# Substitutions in an antibody Fv against a DUF2442 domain-containing protein

An aspartate, flanked by asparagine and leucine, sits in a short loop between two strands of the target, a DUF2442 domain-containing protein from Coriobacteriia. The antibody Fv examined here is modelled over this loop and the neighbouring strands and helices. Structures and outcomes are both computed, with each effect judged by how a predicted interface scores and nothing measured experimentally.

Target sequence: MFIKDGIAYAGEPVSGVKVIDAKVVNDLSMLVTFSTGETRLFDAAYLTKLPAFESLANRSVFDAFKIDRGVVTWNDGDIDVAPQEMYVKSFKYETVA

Starting Fv: VH: QVQLVQSGAEVKKPGASVKVSCKASGYTSTFYYMNWMRQAPGQGLEWMGMIFSPSGYTTYADKFQGRVTFTLDTSISTAYMELSRLRSDDTAVYYCARLDITIPGRPFEYWGQGTLVTVSS VL: DVVMTQSPLSLPVTLGQPASISCRSSQSLLSKNGKTQLHWYLQKPGQSPQLLIYLASNRASGVPDRFSGSGSGTDFTLKISRVEAEDVGVYYCMQTIMIPPTFGQGTKLEIK

Numbering is sequential along each chain and follows no antibody scheme. Residues without a heavy-chain or light-chain label belong to the target. Each candidate is built from, and compared with, the best design so far, called the parent sequence.

## Light-chain P101→R

Light-chain P101, in CDR-L3, has no steady contact with the target. With arginine in its place, the candidate is predicted to bind far better. The new side chain forms a salt bridge with target D27, the loop aspartate, and heavy-chain L99 also comes to rest against that residue. Pairing the charge probably outweighs the contacts lost elsewhere, and the substitution is carried forward.

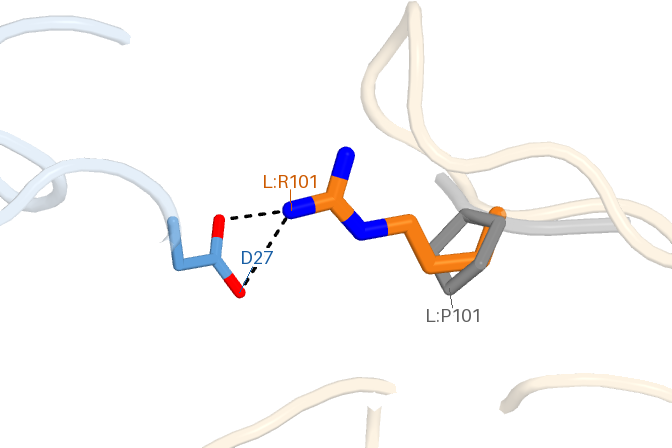
Light-chain P101→R beside target D27, with the old side chain gray, the new one orange and the target blue. Throughout, dashed lines are the polar contacts of just the one model drawn; the discussion ignores those that don't recur across predictions.

## Heavy-chain L99→Y and light-chain S31→Y

Tyrosines replace heavy-chain L99, which lies against N26 and D27 from CDR-H3, and light-chain S31, which hydrogen-bonds to D63 from CDR-L1. Predicted affinity is far lower, and the parent sequence stands. The complex cannot be modelled reliably, so crowding by either ring is only a conjecture.

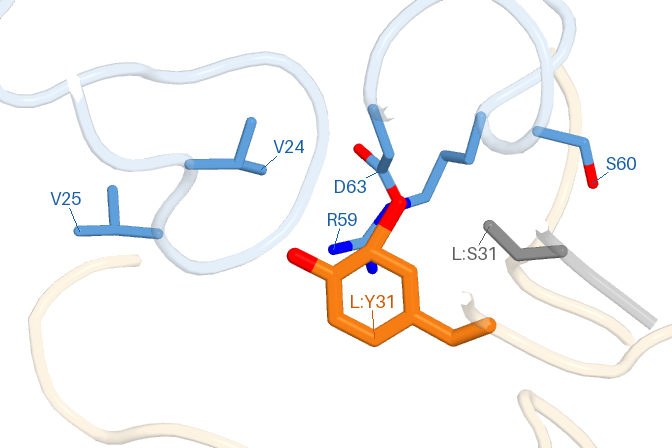
Light-chain S31→Y near target R59, S60 and D63.

## Heavy-chain Y33→R

In CDR-H1, heavy-chain Y33 touches D27 and D43 and hydrogen-bonds to S29 and D43. An arginine here leaves predicted affinity about the same, and the candidate is set aside. Arginine makes a salt bridge with D27 and a hydrogen bond to its backbone, which apparently just compensate for the lost tyrosine contacts.

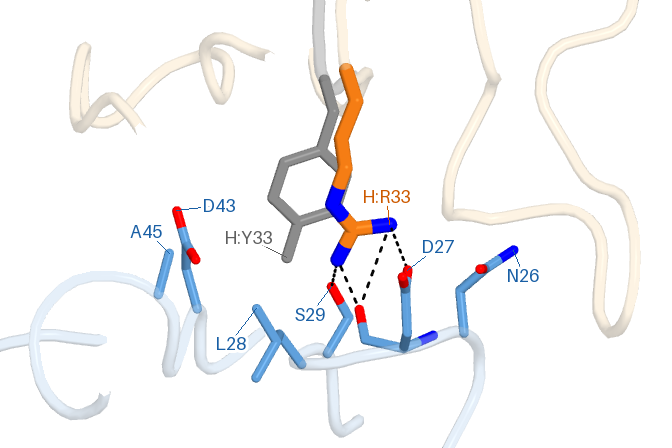
Heavy-chain Y33→R near target D27, S29 and D43.

## Heavy-chain Y33→R and T102→L

The same tyrosine again becomes arginine, while heavy-chain T102, a CDR-H3 residue resting on target Y93, becomes leucine. This candidate is superior by the score, and both substitutions enter the parent sequence.

The arginine now bridges both D27 and D43 and hydrogen-bonds to S29, while the leucine keeps the contact with Y93. Since arginine alone is neutral, leucine makes the difference in this background. It may offer the ring a better nonpolar partner or help the arginine reach both carboxylates.

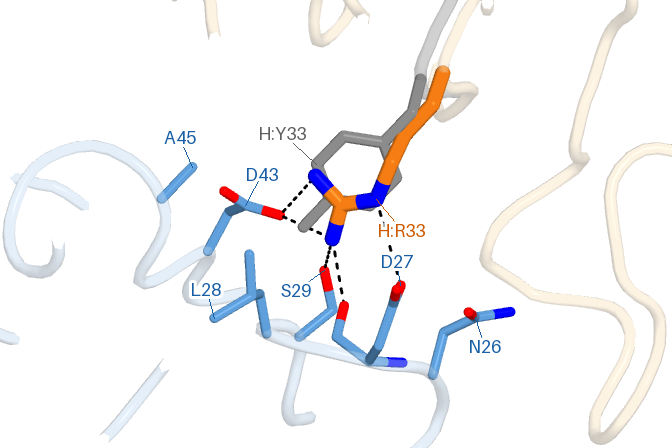
Heavy-chain Y33→R with target N26, D27, S29 and D43.

## Heavy-chain T59→E and I101→W

Heavy-chain T59, in CDR-H2, only grazes A45 and K49. Heavy-chain I101, in CDR-H3, leans on L41 and bonds through its backbone to N26. With glutamate and tryptophan respectively, the Fv is predicted to bind far worse, and neither is kept. The glutamate hydrogen-bonds to T48, but the tryptophan merely brushes N26, and heavy-chain R33 loses its salt bridge to D27. The indole may be too large, although the glutamate could also contribute.

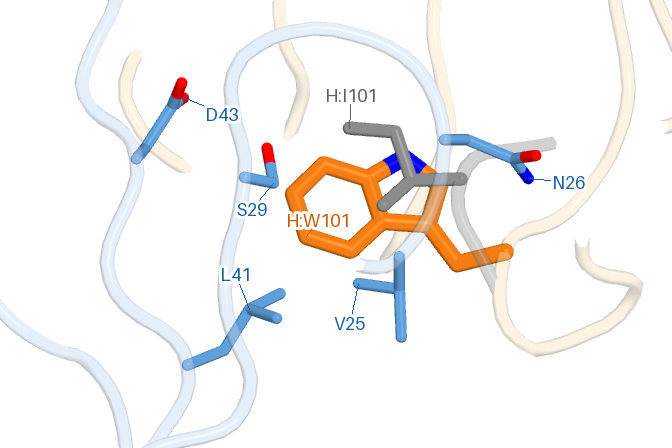
Heavy-chain I101→W near target N26, S29 and L41.

## Light-chain K35→N

Asparagine replaces light-chain K35, a CDR-L1 residue with no lasting target contact. The two designs are roughly equivalent by the score, so lysine stays. Asparagine finds no partner either, suggesting that this position contributes little to the interface.

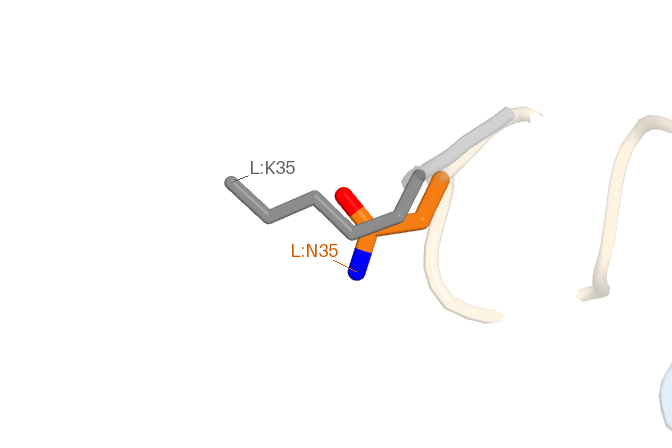
Light-chain K35→N, with no target residue close enough to draw.

## Heavy-chain L99→Q

Heavy-chain L99, which in the current parent sequence only skims N26, becomes glutamine. The candidate is predicted to bind worse and is dropped. Its amide hydrogen-bonds to both N26 and D27, so the contacts alone do not explain the result. Those bonds may fail to repay the cost of taking a polar group out of water.

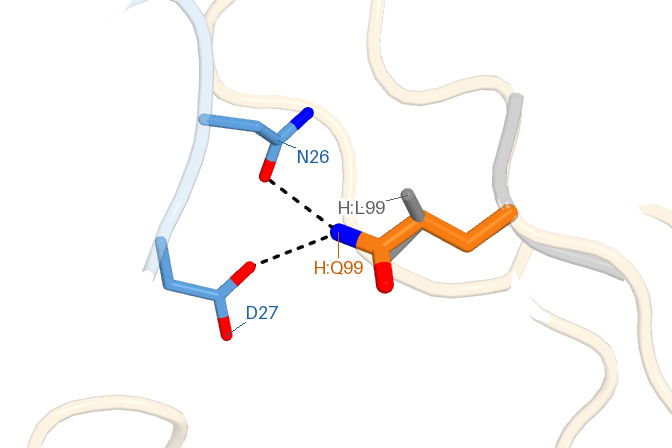
Heavy-chain L99→Q beside target N26 and D27.

## Heavy-chain F52→I and T59→E

Within CDR-H2, isoleucine replaces heavy-chain F52, which lies against D43, and glutamate replaces heavy-chain T59, at the fringe of A45 and K49. Predicted affinity is much lower, and the parent sequence is retained. Yet the isoleucine still meets D43, and the glutamate gains a salt bridge with K49. Losing the flat aromatic face may cost more than that ion pair returns, but the two effects cannot be separated.

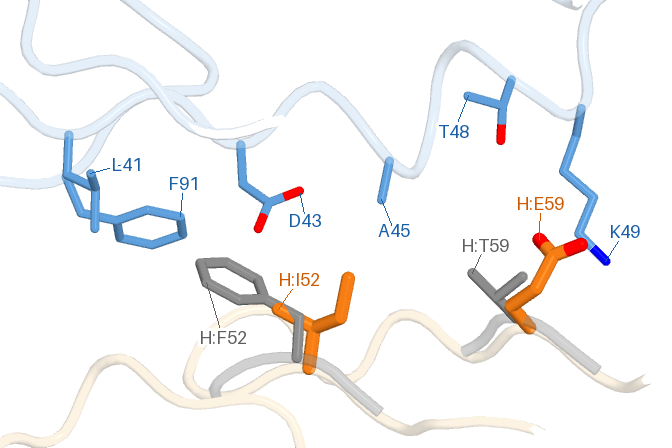
Heavy-chain F52→I and T59→E near target D43, A45 and K49.

## Light-chain N33→R

Light-chain N33, in CDR-L1, makes glancing contact with R59 and D63. An arginine version is predicted to bind about equally well and is not adopted. The arginine only brushes D63 and F65, forming no salt bridge, and light-chain L30 loses its backbone hydrogen bond to S60. Simply placing a positive charge near an aspartate seems insufficient.

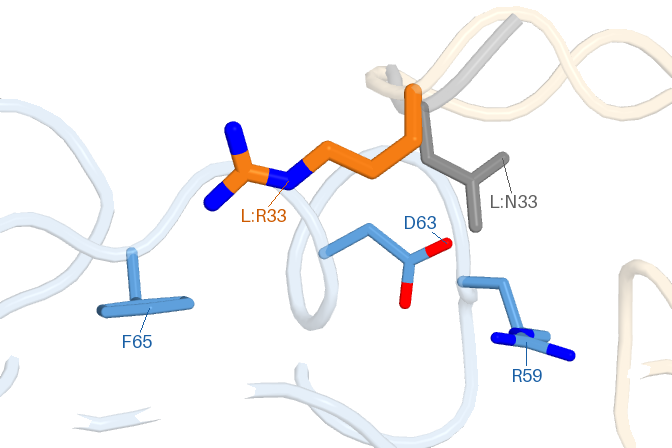
Light-chain N33→R near target R59, D63 and F65.

## Heavy-chain R33→L and I101→H

Leucine takes the place of heavy-chain R33, the partner of D27, S29 and D43, and histidine that of heavy-chain I101, which contacts N26 and L41. The result is inferior by the score and goes no further. Leucine touches D27 but cannot pair with its charge, and histidine holds no steady contact. Either the missing salt bridges or the lost packing against L41 could be responsible.

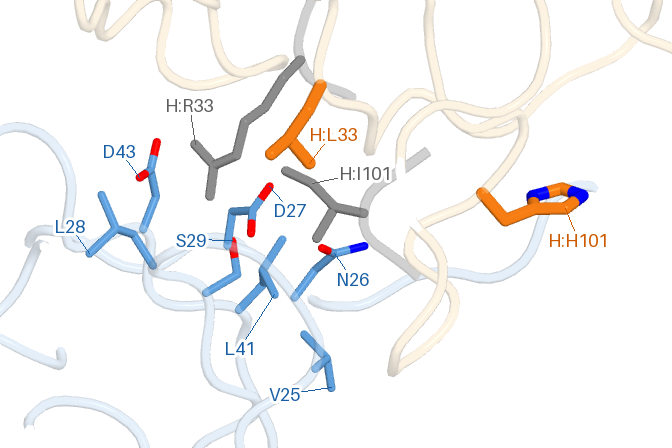
Heavy-chain R33→L and I101→H near target N26, D27, L41 and D43.

## Heavy-chain F52→Y

This substitution adds a hydroxyl to heavy-chain F52, the ring resting on D43. Predicted affinity is lower, so phenylalanine remains. The tyrosine touches both D43 and A45, but heavy-chain R33 loses its salt bridge with D43. The hydroxyl plausibly disturbs the arrangement around that carboxylate, suggesting a position sensitive to exact shape.

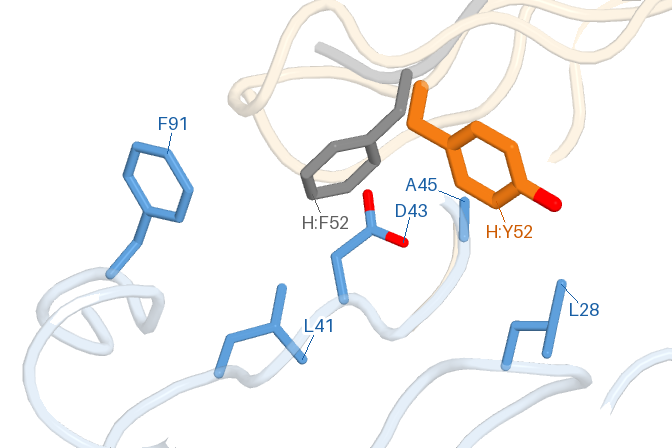
Heavy-chain F52→Y near target L41, D43 and A45.

## Heavy-chain I101→Y and I103→W

Two CDR-H3 isoleucines become aromatic: heavy-chain I101, which engages N26 and L41, and heavy-chain I103, which scarcely reaches N26. The pair is predicted to bind worse and is discarded. The tyrosine only skims V25 and N26, the tryptophan has no stable partner, and the salt bridge from heavy-chain R33 to D43 disappears. The loop seems to accommodate the added bulk poorly.

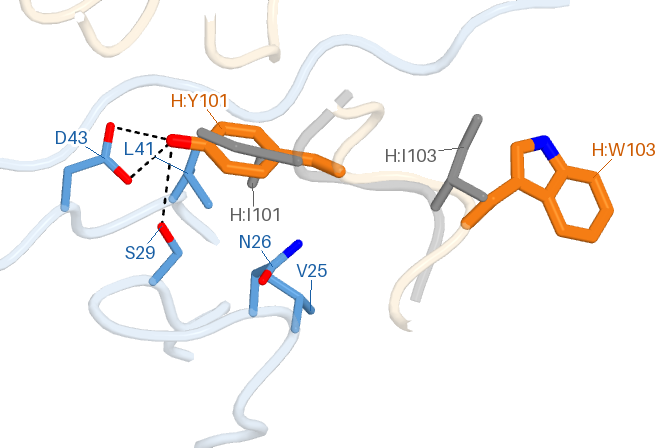
Heavy-chain I101→Y and I103→W near target V25, N26 and L41.

## Heavy-chain F52→L and D100→N

Heavy-chain F52, against D43, becomes leucine, and heavy-chain D100, lightly touching N26 from CDR-H3, becomes asparagine. By the score this candidate is far inferior, leaving the parent sequence unchanged. Leucine contacts D43 and A45, asparagine still grazes N26, and heavy-chain I101 loses its backbone bond to N26. These modest shifts hardly explain so large a fall, though the missing ring or charge may help shape the binding loops.

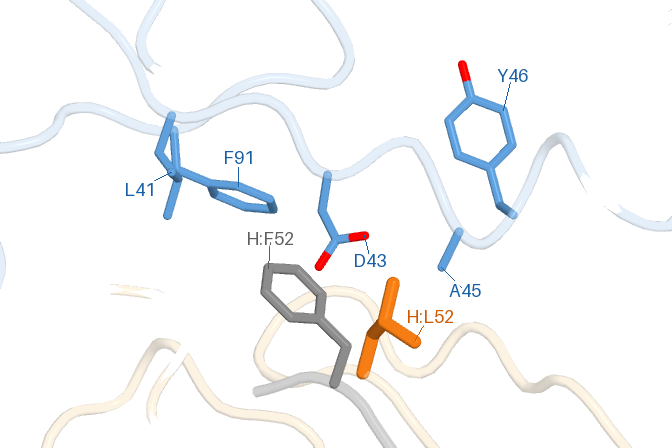
Heavy-chain F52→L near target D43, A45 and F91.

## Heavy-chain R33→P and light-chain R101→Y

Both arginines form salt bridges with D27, and heavy-chain R33 also engages S29 and D43. With proline in the heavy chain and tyrosine in the light chain, predicted affinity is far lower, and the arginines stay. Tyrosine hydrogen-bonds to D27, while proline makes only faint contact with N26. Loss of charge pairing is the likely cause, though proline may also distort CDR-H1.

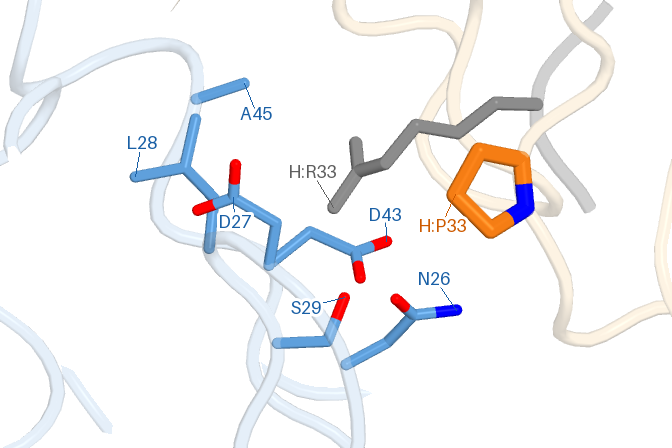
Heavy-chain R33→P near target N26, D27 and D43.

## Heavy-chain S55→A and light-chain I97→L

Alanine replaces heavy-chain S55, which sits against F91 from CDR-H2. Leucine replaces light-chain I97, a CDR-L3 residue that lies along R59 and shares a backbone hydrogen bond with it. The candidate is predicted to bind better and becomes the parent sequence.

Both positions keep their contacts. Elsewhere, heavy-chain T58 gains a hydrogen bond to K49 and heavy-chain Y57 reaches D43, while the backbone bonds from heavy-chain I101 to N26 and light-chain I99 to A57 lapse. Alanine may suit the nonpolar ring of F91 better than serine, but neither substitution is tested alone.

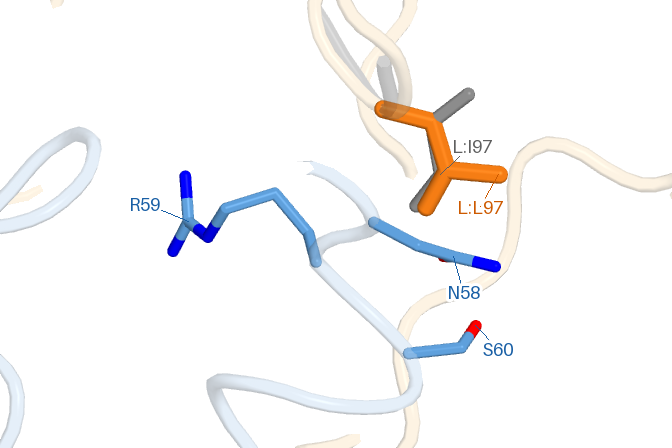
Light-chain I97→L beside target N58, R59 and S60.

## Heavy-chain F31→V and L99→K

Heavy-chain F31, in CDR-H1, spans L41 and F91, and heavy-chain L99 now rests on D27. Changing them to valine and lysine gives a much lower predicted affinity, and neither is retained. Valine reaches L41 but not F91, while lysine hydrogen-bonds to N26 and forms a salt bridge with D27. Lost aromatic packing may be to blame, as may another positive charge beside an aspartate already paired with arginines.

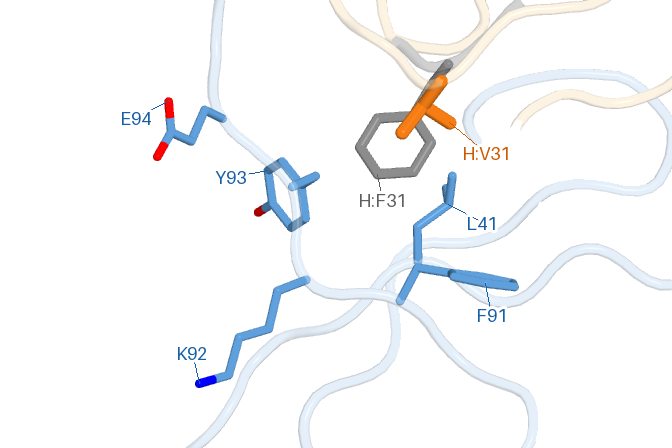
Heavy-chain F31→V near target L41, F91 and Y93.

## Heavy-chain L99→H and R106→I

In CDR-H3, histidine replaces heavy-chain L99, against D27, and isoleucine replaces heavy-chain R106, whose backbone bonds to N26. This Fv is predicted to bind worse and is not carried forward. Histidine hydrogen-bonds to N26, but isoleucine has no persistent contact. As with glutamine, a new polar bond may be a poor exchange for leucine's fit, although the second substitution clouds the comparison.

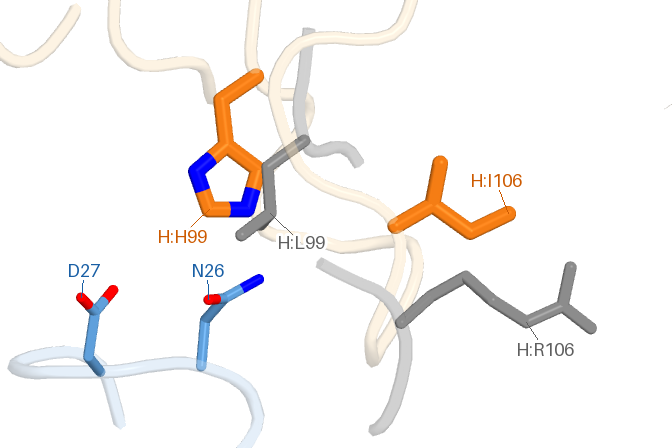
Heavy-chain L99→H and R106→I beside target N26 and D27.

## Heavy-chain I101→V and light-chain I99→Y

Heavy-chain I101, touching L41, shortens to valine, and light-chain I99, touching A57 from CDR-L3, becomes tyrosine. Predicted affinity is essentially unchanged, and the parent sequence stands. Valine contacts S29 instead, while tyrosine lies against D27, L28 and A57 and hydrogen-bonds to D27. These gains may be offset by light-chain contacts lost at R59 and S60.

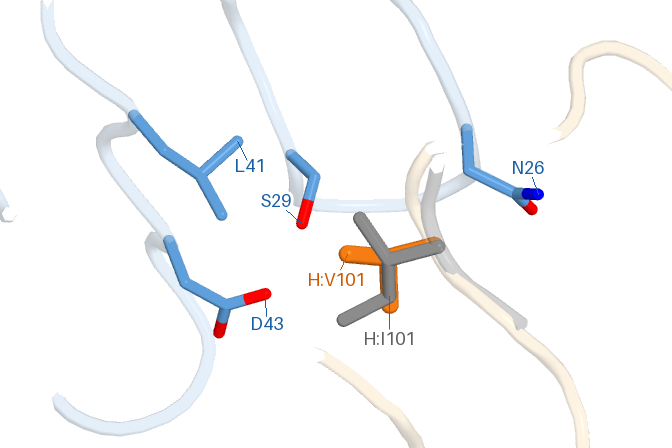
Heavy-chain I101→V near target S29 and L41.

## The resulting Fv and what the predictions favor

The best design combines heavy-chain Y33→R, S55→A and T102→L with light-chain I97→L and P101→R. Its interface is modelled with confidence, and it is predicted to bind far better than the starting Fv.

Final Fv: VH: QVQLVQSGAEVKKPGASVKVSCKASGYTSTFYRMNWMRQAPGQGLEWMGMIFSPAGYTTYADKFQGRVTFTLDTSISTAYMELSRLRSDDTAVYYCARLDILIPGRPFEYWGQGTLVTVSS VL: DVVMTQSPLSLPVTLGQPASISCRSSQSLLSKNGKTQLHWYLQKPGQSPQLLIYLASNRASGVPDRFSGSGSGTDFTLKISRVEAEDVGVYYCMQTLMIPRTFGQGTKLEIK

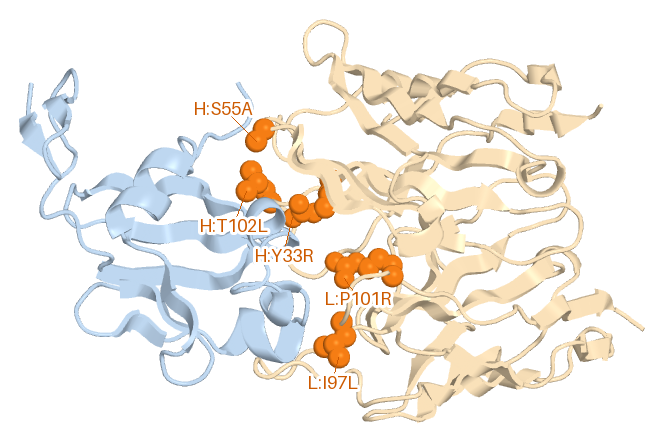
The whole final complex, with the target pale blue, the binder pale orange and side chains that differ from the start as orange spheres.

Above all, the predictions favor arginines that reach the target's aspartates: light-chain R101 on D27, and heavy-chain R33 across D27 and D43, the latter helping only when accompanied by heavy-chain L102. Around them, they favor nonpolar cover for L41, F91 and Y93, supplied by heavy-chain F31, F52, P54, A55, I101 and L102. Hydrogen bonds complete the modelled interface, with the CDR-H3 backbone holding N26, light-chain L97 pairing with the backbone of R59, and light-chain S31 and N33 meeting D63.

The predictions also favor keeping phenylalanine at heavy-chain position 52, leucine at 99 and a compact aliphatic residue at 101. Candidates with a ring at heavy-chain 101 or glutamate at heavy-chain 59 fare worse, although each carries a second substitution. Polar replacements for heavy-chain L99 are likewise best avoided: they add hydrogen bonds or a salt bridge, yet every candidate bearing one has lower predicted affinity.